Side-chain swaps in a nanobody designed against an Actinomycetota alcohol dehydrogenase

Target, an alcohol dehydrogenase from Actinomycetota (possibly one domain of it): MRSDQRLCTRNGCREEARVALTFQYANSVIWVDHLSDERRPQVYEFCEIHWNRFAPPTGWTLEDRRRTVVLPFVHRLAG

Starting binder, a nanobody (VHH): EVQLVESGGGLVQAGGSLRLSCVASGIISDDGLLAWYRQPPGNERDWVATIDYNGTHYADSVKGRFTVSRDNAKNTLYLQMNSLEPEDTATYYCWDFFDDIWGQGTLVTVSS

A model of the two together, with the target as the first chain:
């Protein structure tokens, strides 16, 4: 059963939200995360369609945090 | 196709006010992300303020002095600048984030 509570942020879109984007304006970085438990005011939530079409503006960097494994800091890298 | 045109820049004394306008020549969606940036002479372009579907956001250097707003019926983004300081001297650009389109800029000069 489809619910209207978590739709894509883009105007007029009725697709289910899948991806959270947080815009860091001062640093020109977009954080890409899984949806949080609660929708936050300054976070855009894209459906798969809008996410697949999305390209960051010139000079901006996507930092995709959905699949990043955070390891303890390592002073040297092993091959 | 969207084009952005800024206006309202000029020479103003420190402590003064200006209101900048950015008129879009196409349709900007209500969920659009519109921003003001500024480029001081000889420096990089810095973020000033953003309006998105859920609110407004400001750089620390302008909080309390600048207010961004939009009038969707007129396809216009505004920047009200109060208590201007010489360090606010810059070319001000509006920016449509999702279309990645910039205006040509409007020069603001704040004299001491």
């Amino acid at each position: 059963m489809r619910s209207d509570q978590r739709l894509c942020t883009r105007n007029g879109c009725r697709e289910e939200a899948r991806v959270a984007l947080t815009f860091q304006y001062a640093n020109s970085v977009i954080w890409v995360d899984h949806l949080s438990d609660e929708r936050r005011p300054q976070v855009y939530e894209f459906c798969e369609i809008h996410w697949n079409r999305f390209a960051p503006p010139t000079g901006w960097t996507l930092e995709d945090r959905r699949r990043t494994v955070v390891l303890p800091f390592v002073h040297r890298l092993a091959g | 196709e969207v084009q952005l045109v800024e206006s309202g820049g000029g020479l103003v004394q420190a402590g003064g006010s200006l209101r900048l306008s950015c008129v879009a020549s196409g349709i900007i969606s209500d969920d659009g992300l519109l921003a003001w940036y500024r480029q001081p002479p000889g420096n990089e372009r810095d973020w000033v303020a953003t309006i998105d579907y859920n609110g407004t956001h400001y750089a620390d250097s302008v909080k309390g002095r600048f207010t961004v707003s939009r009038d969707n019926a007129k396809n216009t983004l505004y920047l009200q600048m109060n208590s201007l300081e010489p360090e606010d001297t810059a070319t001000y650009y509006c920016w449509d984030f999702f279309d990645d389109i910039w205006g040509q800029g409007t020069l603001v000069t704040v004299s001491s």

The target site combines strand residues, including Phe23, Tyr44 and Phe46, with loop residues, including Arg10, Tyr25, Gln42, Pro57 and Trp60. The binder meets it through all three CDR loops and part of the framework. Numbering is sequential along each chain and follows no antibody scheme.

All structures and outcomes here are computed, and no affinity is measured. Each trial makes one swap in the parent, the best design up to that point.

In trial 1, CDR3 is modified by swapping Phe98 to Asn, and predicted affinity falls. The phenyl ring lies against target Arg10, Tyr44, Phe46 and Phe54, whereas the variant cannot be placed reliably. A small polar amide is probably a poor filler for this aromatic pocket.

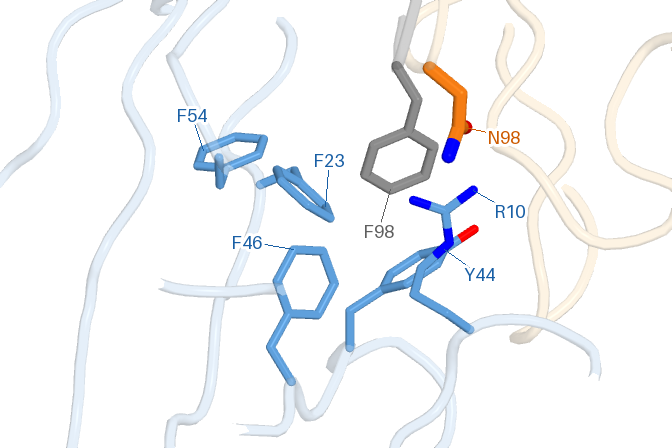
Phe98 to Asn, laid onto the parent's pose near target Arg10, Phe23, Tyr44, Phe46 and Phe54, with the old side chain gray, the new one orange and target residues blue. In every panel, a dashed line is a polar contact in that particular model; the description keeps to bonds found in a majority of the models.

The effect of Phe97 to Asn on predicted binding, in trial 2, is detrimental. This neighboring CDR3 ring touches target Phe23, Phe54, Pro57 and Trp60. The variant's binding mode is uncertain, but Asn would be expected to leave much of that nonpolar surface uncovered.

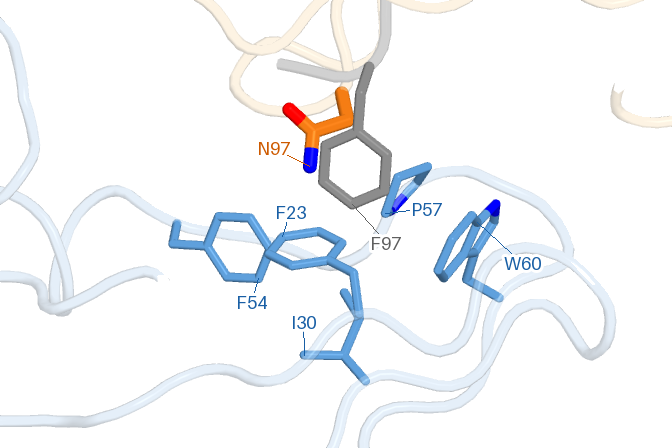
Phe97 to Asn, with target Phe23, Ile30, Phe54, Pro57 and Trp60.

The Phe98 to Gln variant of trial 3 is predicted to bind worse, and again no dependable placement emerges. Gln reaches farther than Asn, so extra length alone does not seem to replace the ring.

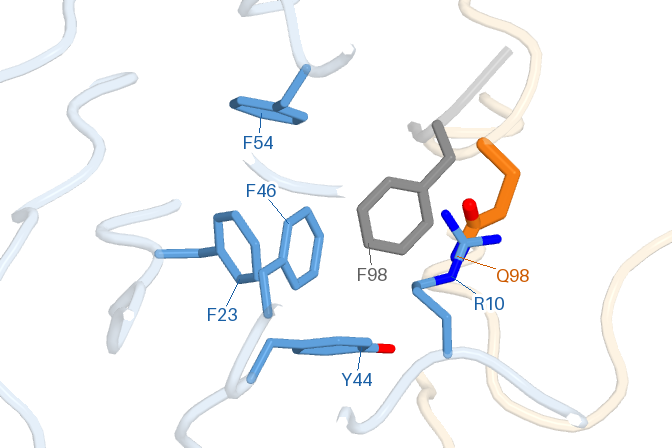
Phe98 to Gln, laid onto the parent's pose near target Arg10, Phe23, Tyr44, Phe46 and Phe54.

Under Asp30 to Ser in CDR1, trial 4, predicted affinity hardly moves. Asp only grazes target Asn11, while Ser forms a hydrogen bond to it. A bond at the rim may gain little over bonding to water. The starting design remains the parent.

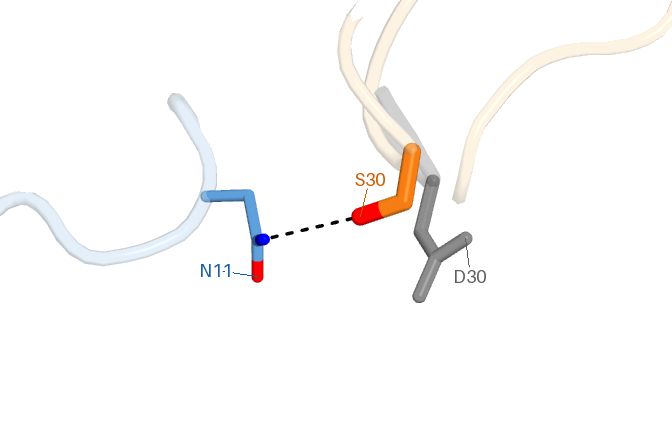
Asp30 to Ser, with target Asn11.

Trial 5 builds Asp100 to Trp into CDR3, and the variant is the weaker predicted binder. Asp rests against target Pro57 and hydrogen-bonds to both the backbone and side chain of Thr58. The Trp complex is too uncertain to interpret, though a bulky indole is unlikely to reproduce a carboxylate's bonds.

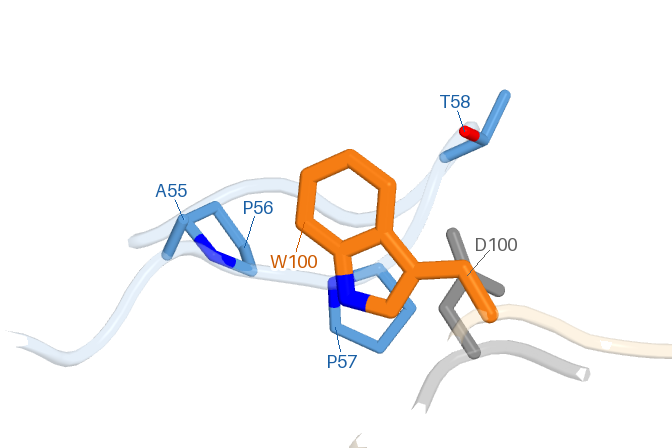
Asp100 to Trp, laid onto the parent's pose near target Ala55, Pro56, Pro57 and Thr58.

In trial 6, Leu33 to Ile in CDR1 produces much tighter predicted binding. Both isomers contact target Phe23, Tyr25 and Tyr44, but the backbones of binder Gly32 and Tyr53 now gain hydrogen bonds to target Tyr44. Ile branches closer to the main chain, which may seat the loops better around that tyrosine. This variant becomes the parent.

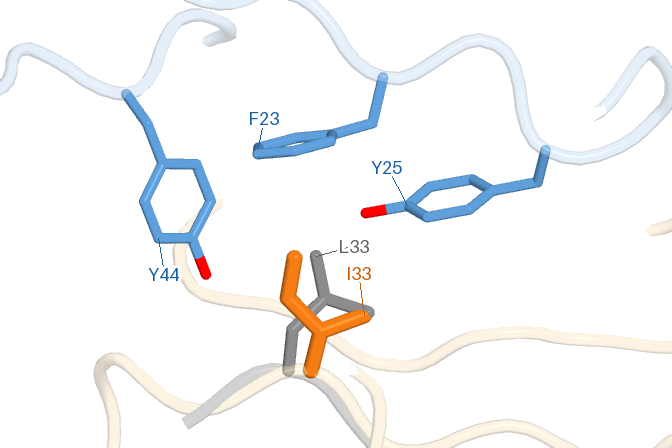
Leu33 to Ile, with target Phe23, Tyr25 and Tyr44.

Trial 7 modifies CDR2 by swapping Tyr53 to Asn, and predicted affinity falls. Asn still contacts target Tyr44, keeps the backbone bond to it and adds a side-chain bond, but no longer reaches target Thr9. Binder Gly32 also loses its bond to Tyr44, and binder Asn54 leaves target Pro41. The ring's breadth seems worth more than the added bond.

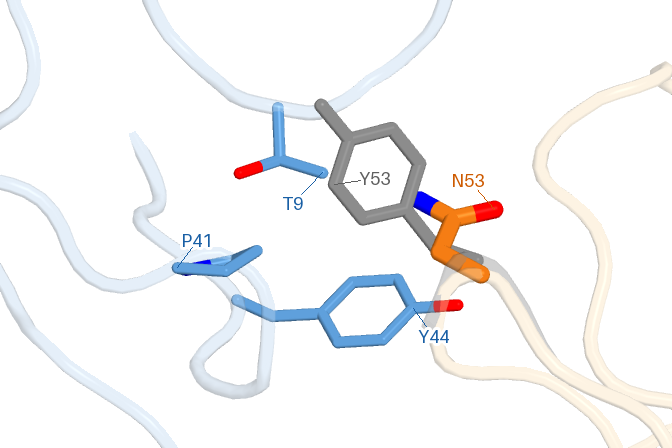
Tyr53 to Asn, with target Thr9, Pro41 and Tyr44.

The effect of Asp100 to Glu on predicted binding, in trial 8, is detrimental. Glu keeps the charge, the contact with target Pro57 and the bonds to Thr58, so the contacts do not explain the loss. The longer, more flexible side chain may cost more to hold in place.

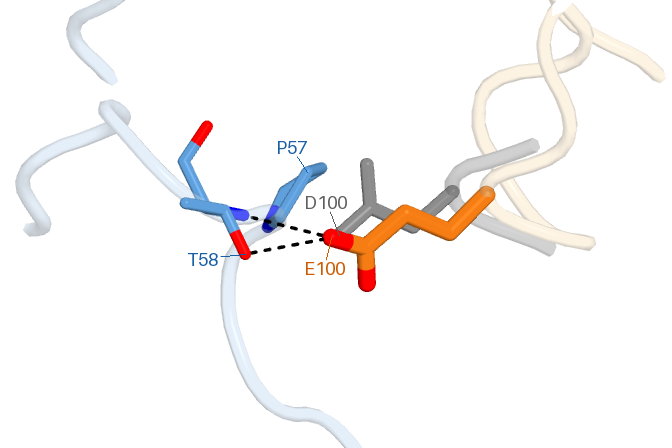
Asp100 to Glu, with target Pro57 and Thr58.

The His57 to Leu variant of trial 9 is predicted to bind better. In the parent, this CDR2 histidine touches target Tyr25, while Leu touches Gln42 as well. Binder Asn54 trades its contact with target Pro41 for a hydrogen bond to Gln42, and binder Asp52 loses a bond to Tyr25. Replacing the imidazole may let CDR2 settle differently. The swap is carried forward.

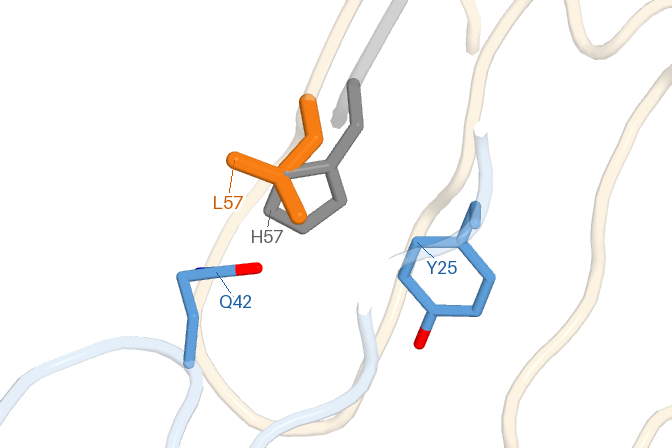
His57 to Leu, with target Tyr25 and Gln42.

Under Leu57 to Ser, trial 10, predicted affinity stays about level. Ser leaves target Tyr25 and only brushes Gln42. Binder Asn54 loses its side-chain bond to Gln42, while binder Asp52 comes into contact with that residue. The previous gain may therefore owe more to removing His than to Leu's nonpolar contacts. The parent keeps Leu.

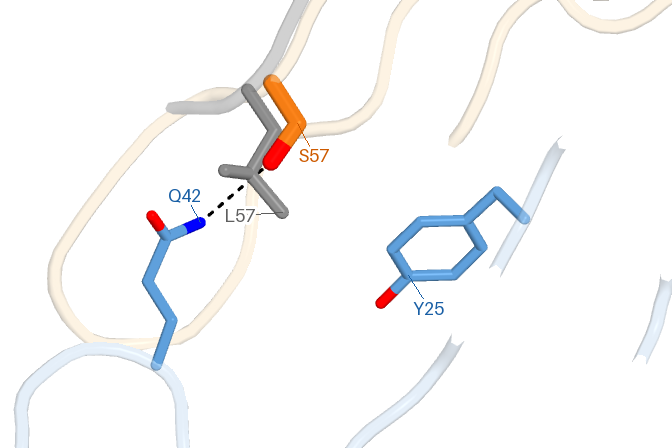
Leu57 to Ser, with target Tyr25 and Gln42.

Trial 11 builds Trp95 to Tyr into CDR3, and the variant is by far the weaker predicted binder. Trp spans target Pro57 and Trp60, but Tyr reaches only Pro57. The backbone bonds from binder Gly32 and Tyr53 to target Tyr44 disappear, as does the Tyr53 bond to the target Val43 backbone. The larger indole may thus position the whole binder.

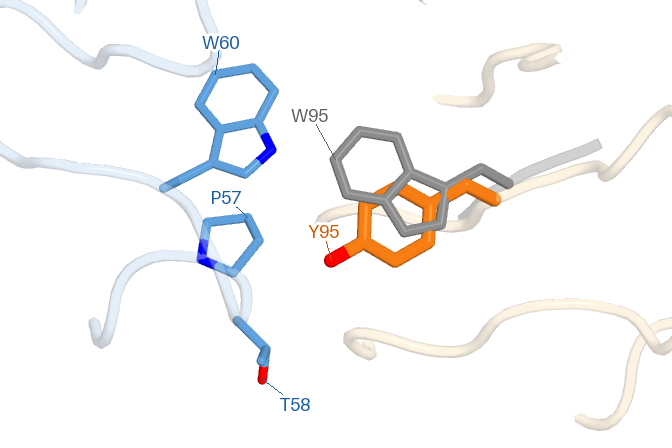
Trp95 to Tyr, with target Pro57, Thr58 and Trp60.

In trial 12, Asn54 to Ser in CDR2 produces tighter predicted binding. Ser keeps the hydrogen bonds to the backbone and side chain of target Gln42 and adds contact with Pro41, while binder Tyr53 gains contact with target Val43. The shorter side chain plausibly lets the loops approach more closely. This variant is the new parent.

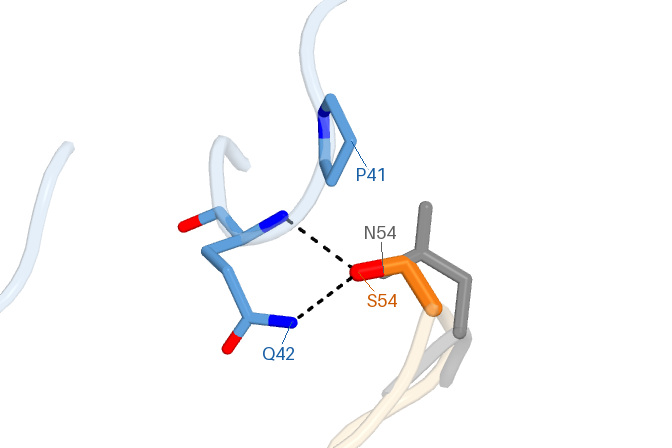
Asn54 to Ser, with target Pro41 and Gln42.

Trial 13 modifies the binder by swapping Leu57 back to His, and predicted affinity falls. His touches target Tyr25 but not Gln42. Binder Ser54 now merely touches Gln42, losing its bonds there and its contact with target Pro41. A restored bond from binder Asp52 to Tyr25 and a new contact between binder Ser29 and target Asn11 apparently do not compensate.

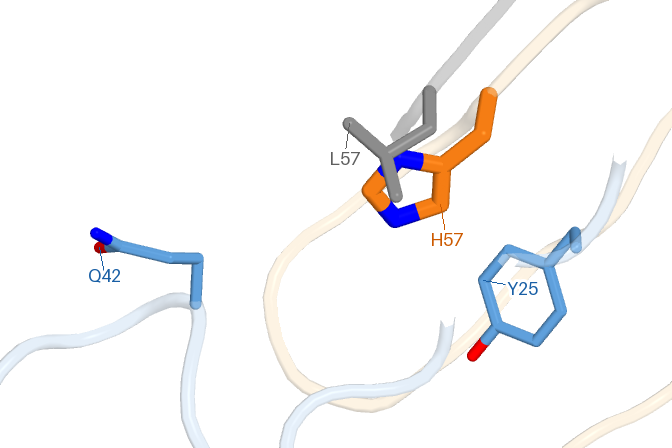
Leu57 to His, with target Tyr25 and Gln42.

The effect of Ser29 to Arg on predicted binding, in trial 14, is neutral. The CDR1 serine has only marginal contact with target Asn11, and Arg brings a positive charge near target Arg10. Solvent at this edge may screen the repulsion. The swap is not kept.

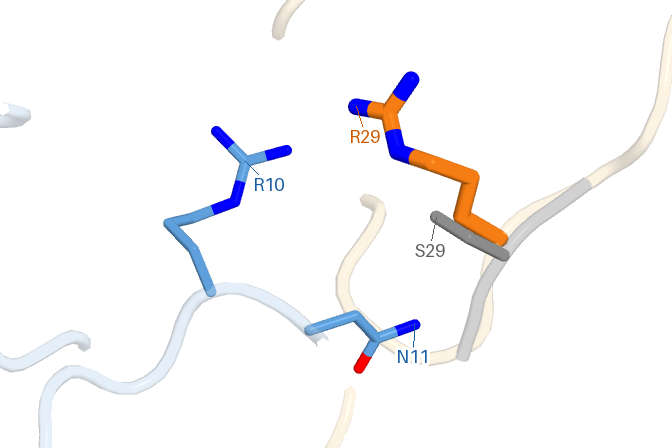
Ser29 to Arg, with target Arg10 and Asn11.

The Phe98 to Tyr variant of trial 15 is predicted to bind worse. Tyr still meets target Arg10 and Phe46 but loses Tyr44 and Phe54. Binder Asp31 and Gly32 lose their backbone bonds to Tyr44, and binder Tyr53 leaves target Val43. Binder Asp52 does gain a bond to Tyr44, and Trp95 a contact with target Tyr25. Taken with Asn and Gln, the result suggests that this pocket disfavors polar groups, even on a ring.

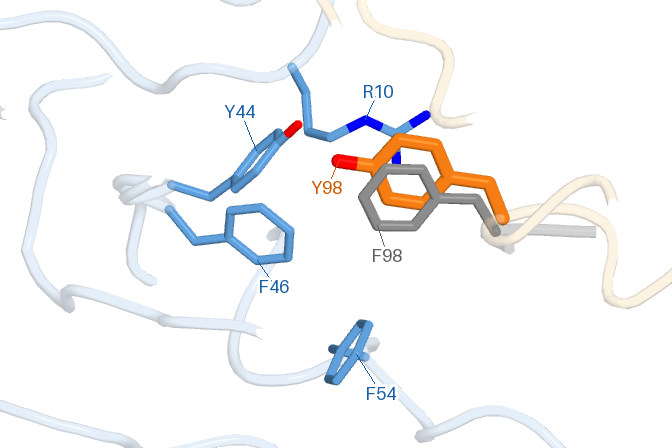
Phe98 to Tyr, with target Arg10, Tyr44, Phe46 and Phe54.

Under Leu57 to Val, trial 16, predicted affinity is essentially unchanged. Val keeps target Tyr25 and gives up Gln42, while binder Phe97 gains contact with target Ile30. As with Ser, a smaller residue seems tolerated here, and the parent stands.

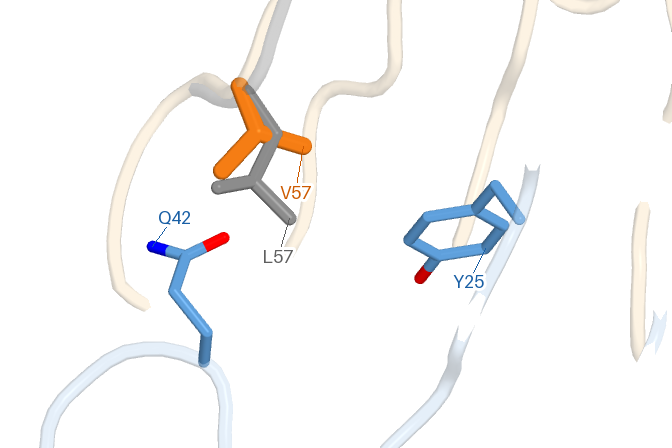
Leu57 to Val, with target Tyr25 and Gln42.

The best design overall is that of trial 12, carrying Leu33 to Ile, His57 to Leu and Asn54 to Ser. It is predicted to bind far better than the start, and its interface is modelled with confidence.

Final sequence: EVQLVESGGGLVQAGGSLRLSCVASGIISDDGILAWYRQPPGNERDWVATIDYSGTLYADSVKGRFTVSRDNAKNTLYLQMNSLEPEDTATYYCWDFFDDIWGQGTLVTVSS

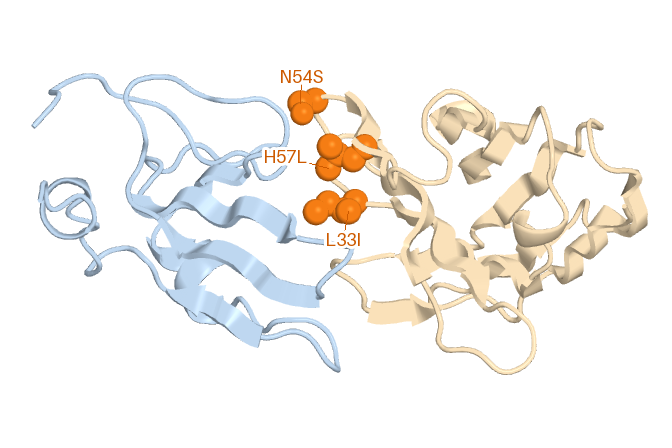
The whole final complex, with the target pale blue, the binder pale orange and side chains that differ from the start as orange spheres.

Against this target, the predictions favor large nonpolar rings in CDR3: Trp95 over target Pro57 and Trp60, Phe97 among target Phe23, Phe54, Pro57 and Trp60, and Phe98 in the pocket beside target Tyr44 and Phe46. They also favor Ile at binder position 33 and Tyr at 53, which accompany backbone hydrogen bonds to target Tyr44. The target's loops appear to suit short polar side chains, with binder Ser54 bonding to Gln42 and Asp100 to Thr58. Binder Asp31 forms a salt bridge with target Arg10, though its contribution is untested.

Binder position 57 accepts Leu, Val or Ser about equally, and positions 29 and 30 are indifferent to the swaps tried. The predictions disfavor His at 57, a smaller ring at 95, an amide at 53, 97 or 98, an added hydroxyl at 98, and a longer or bulkier side chain at 100.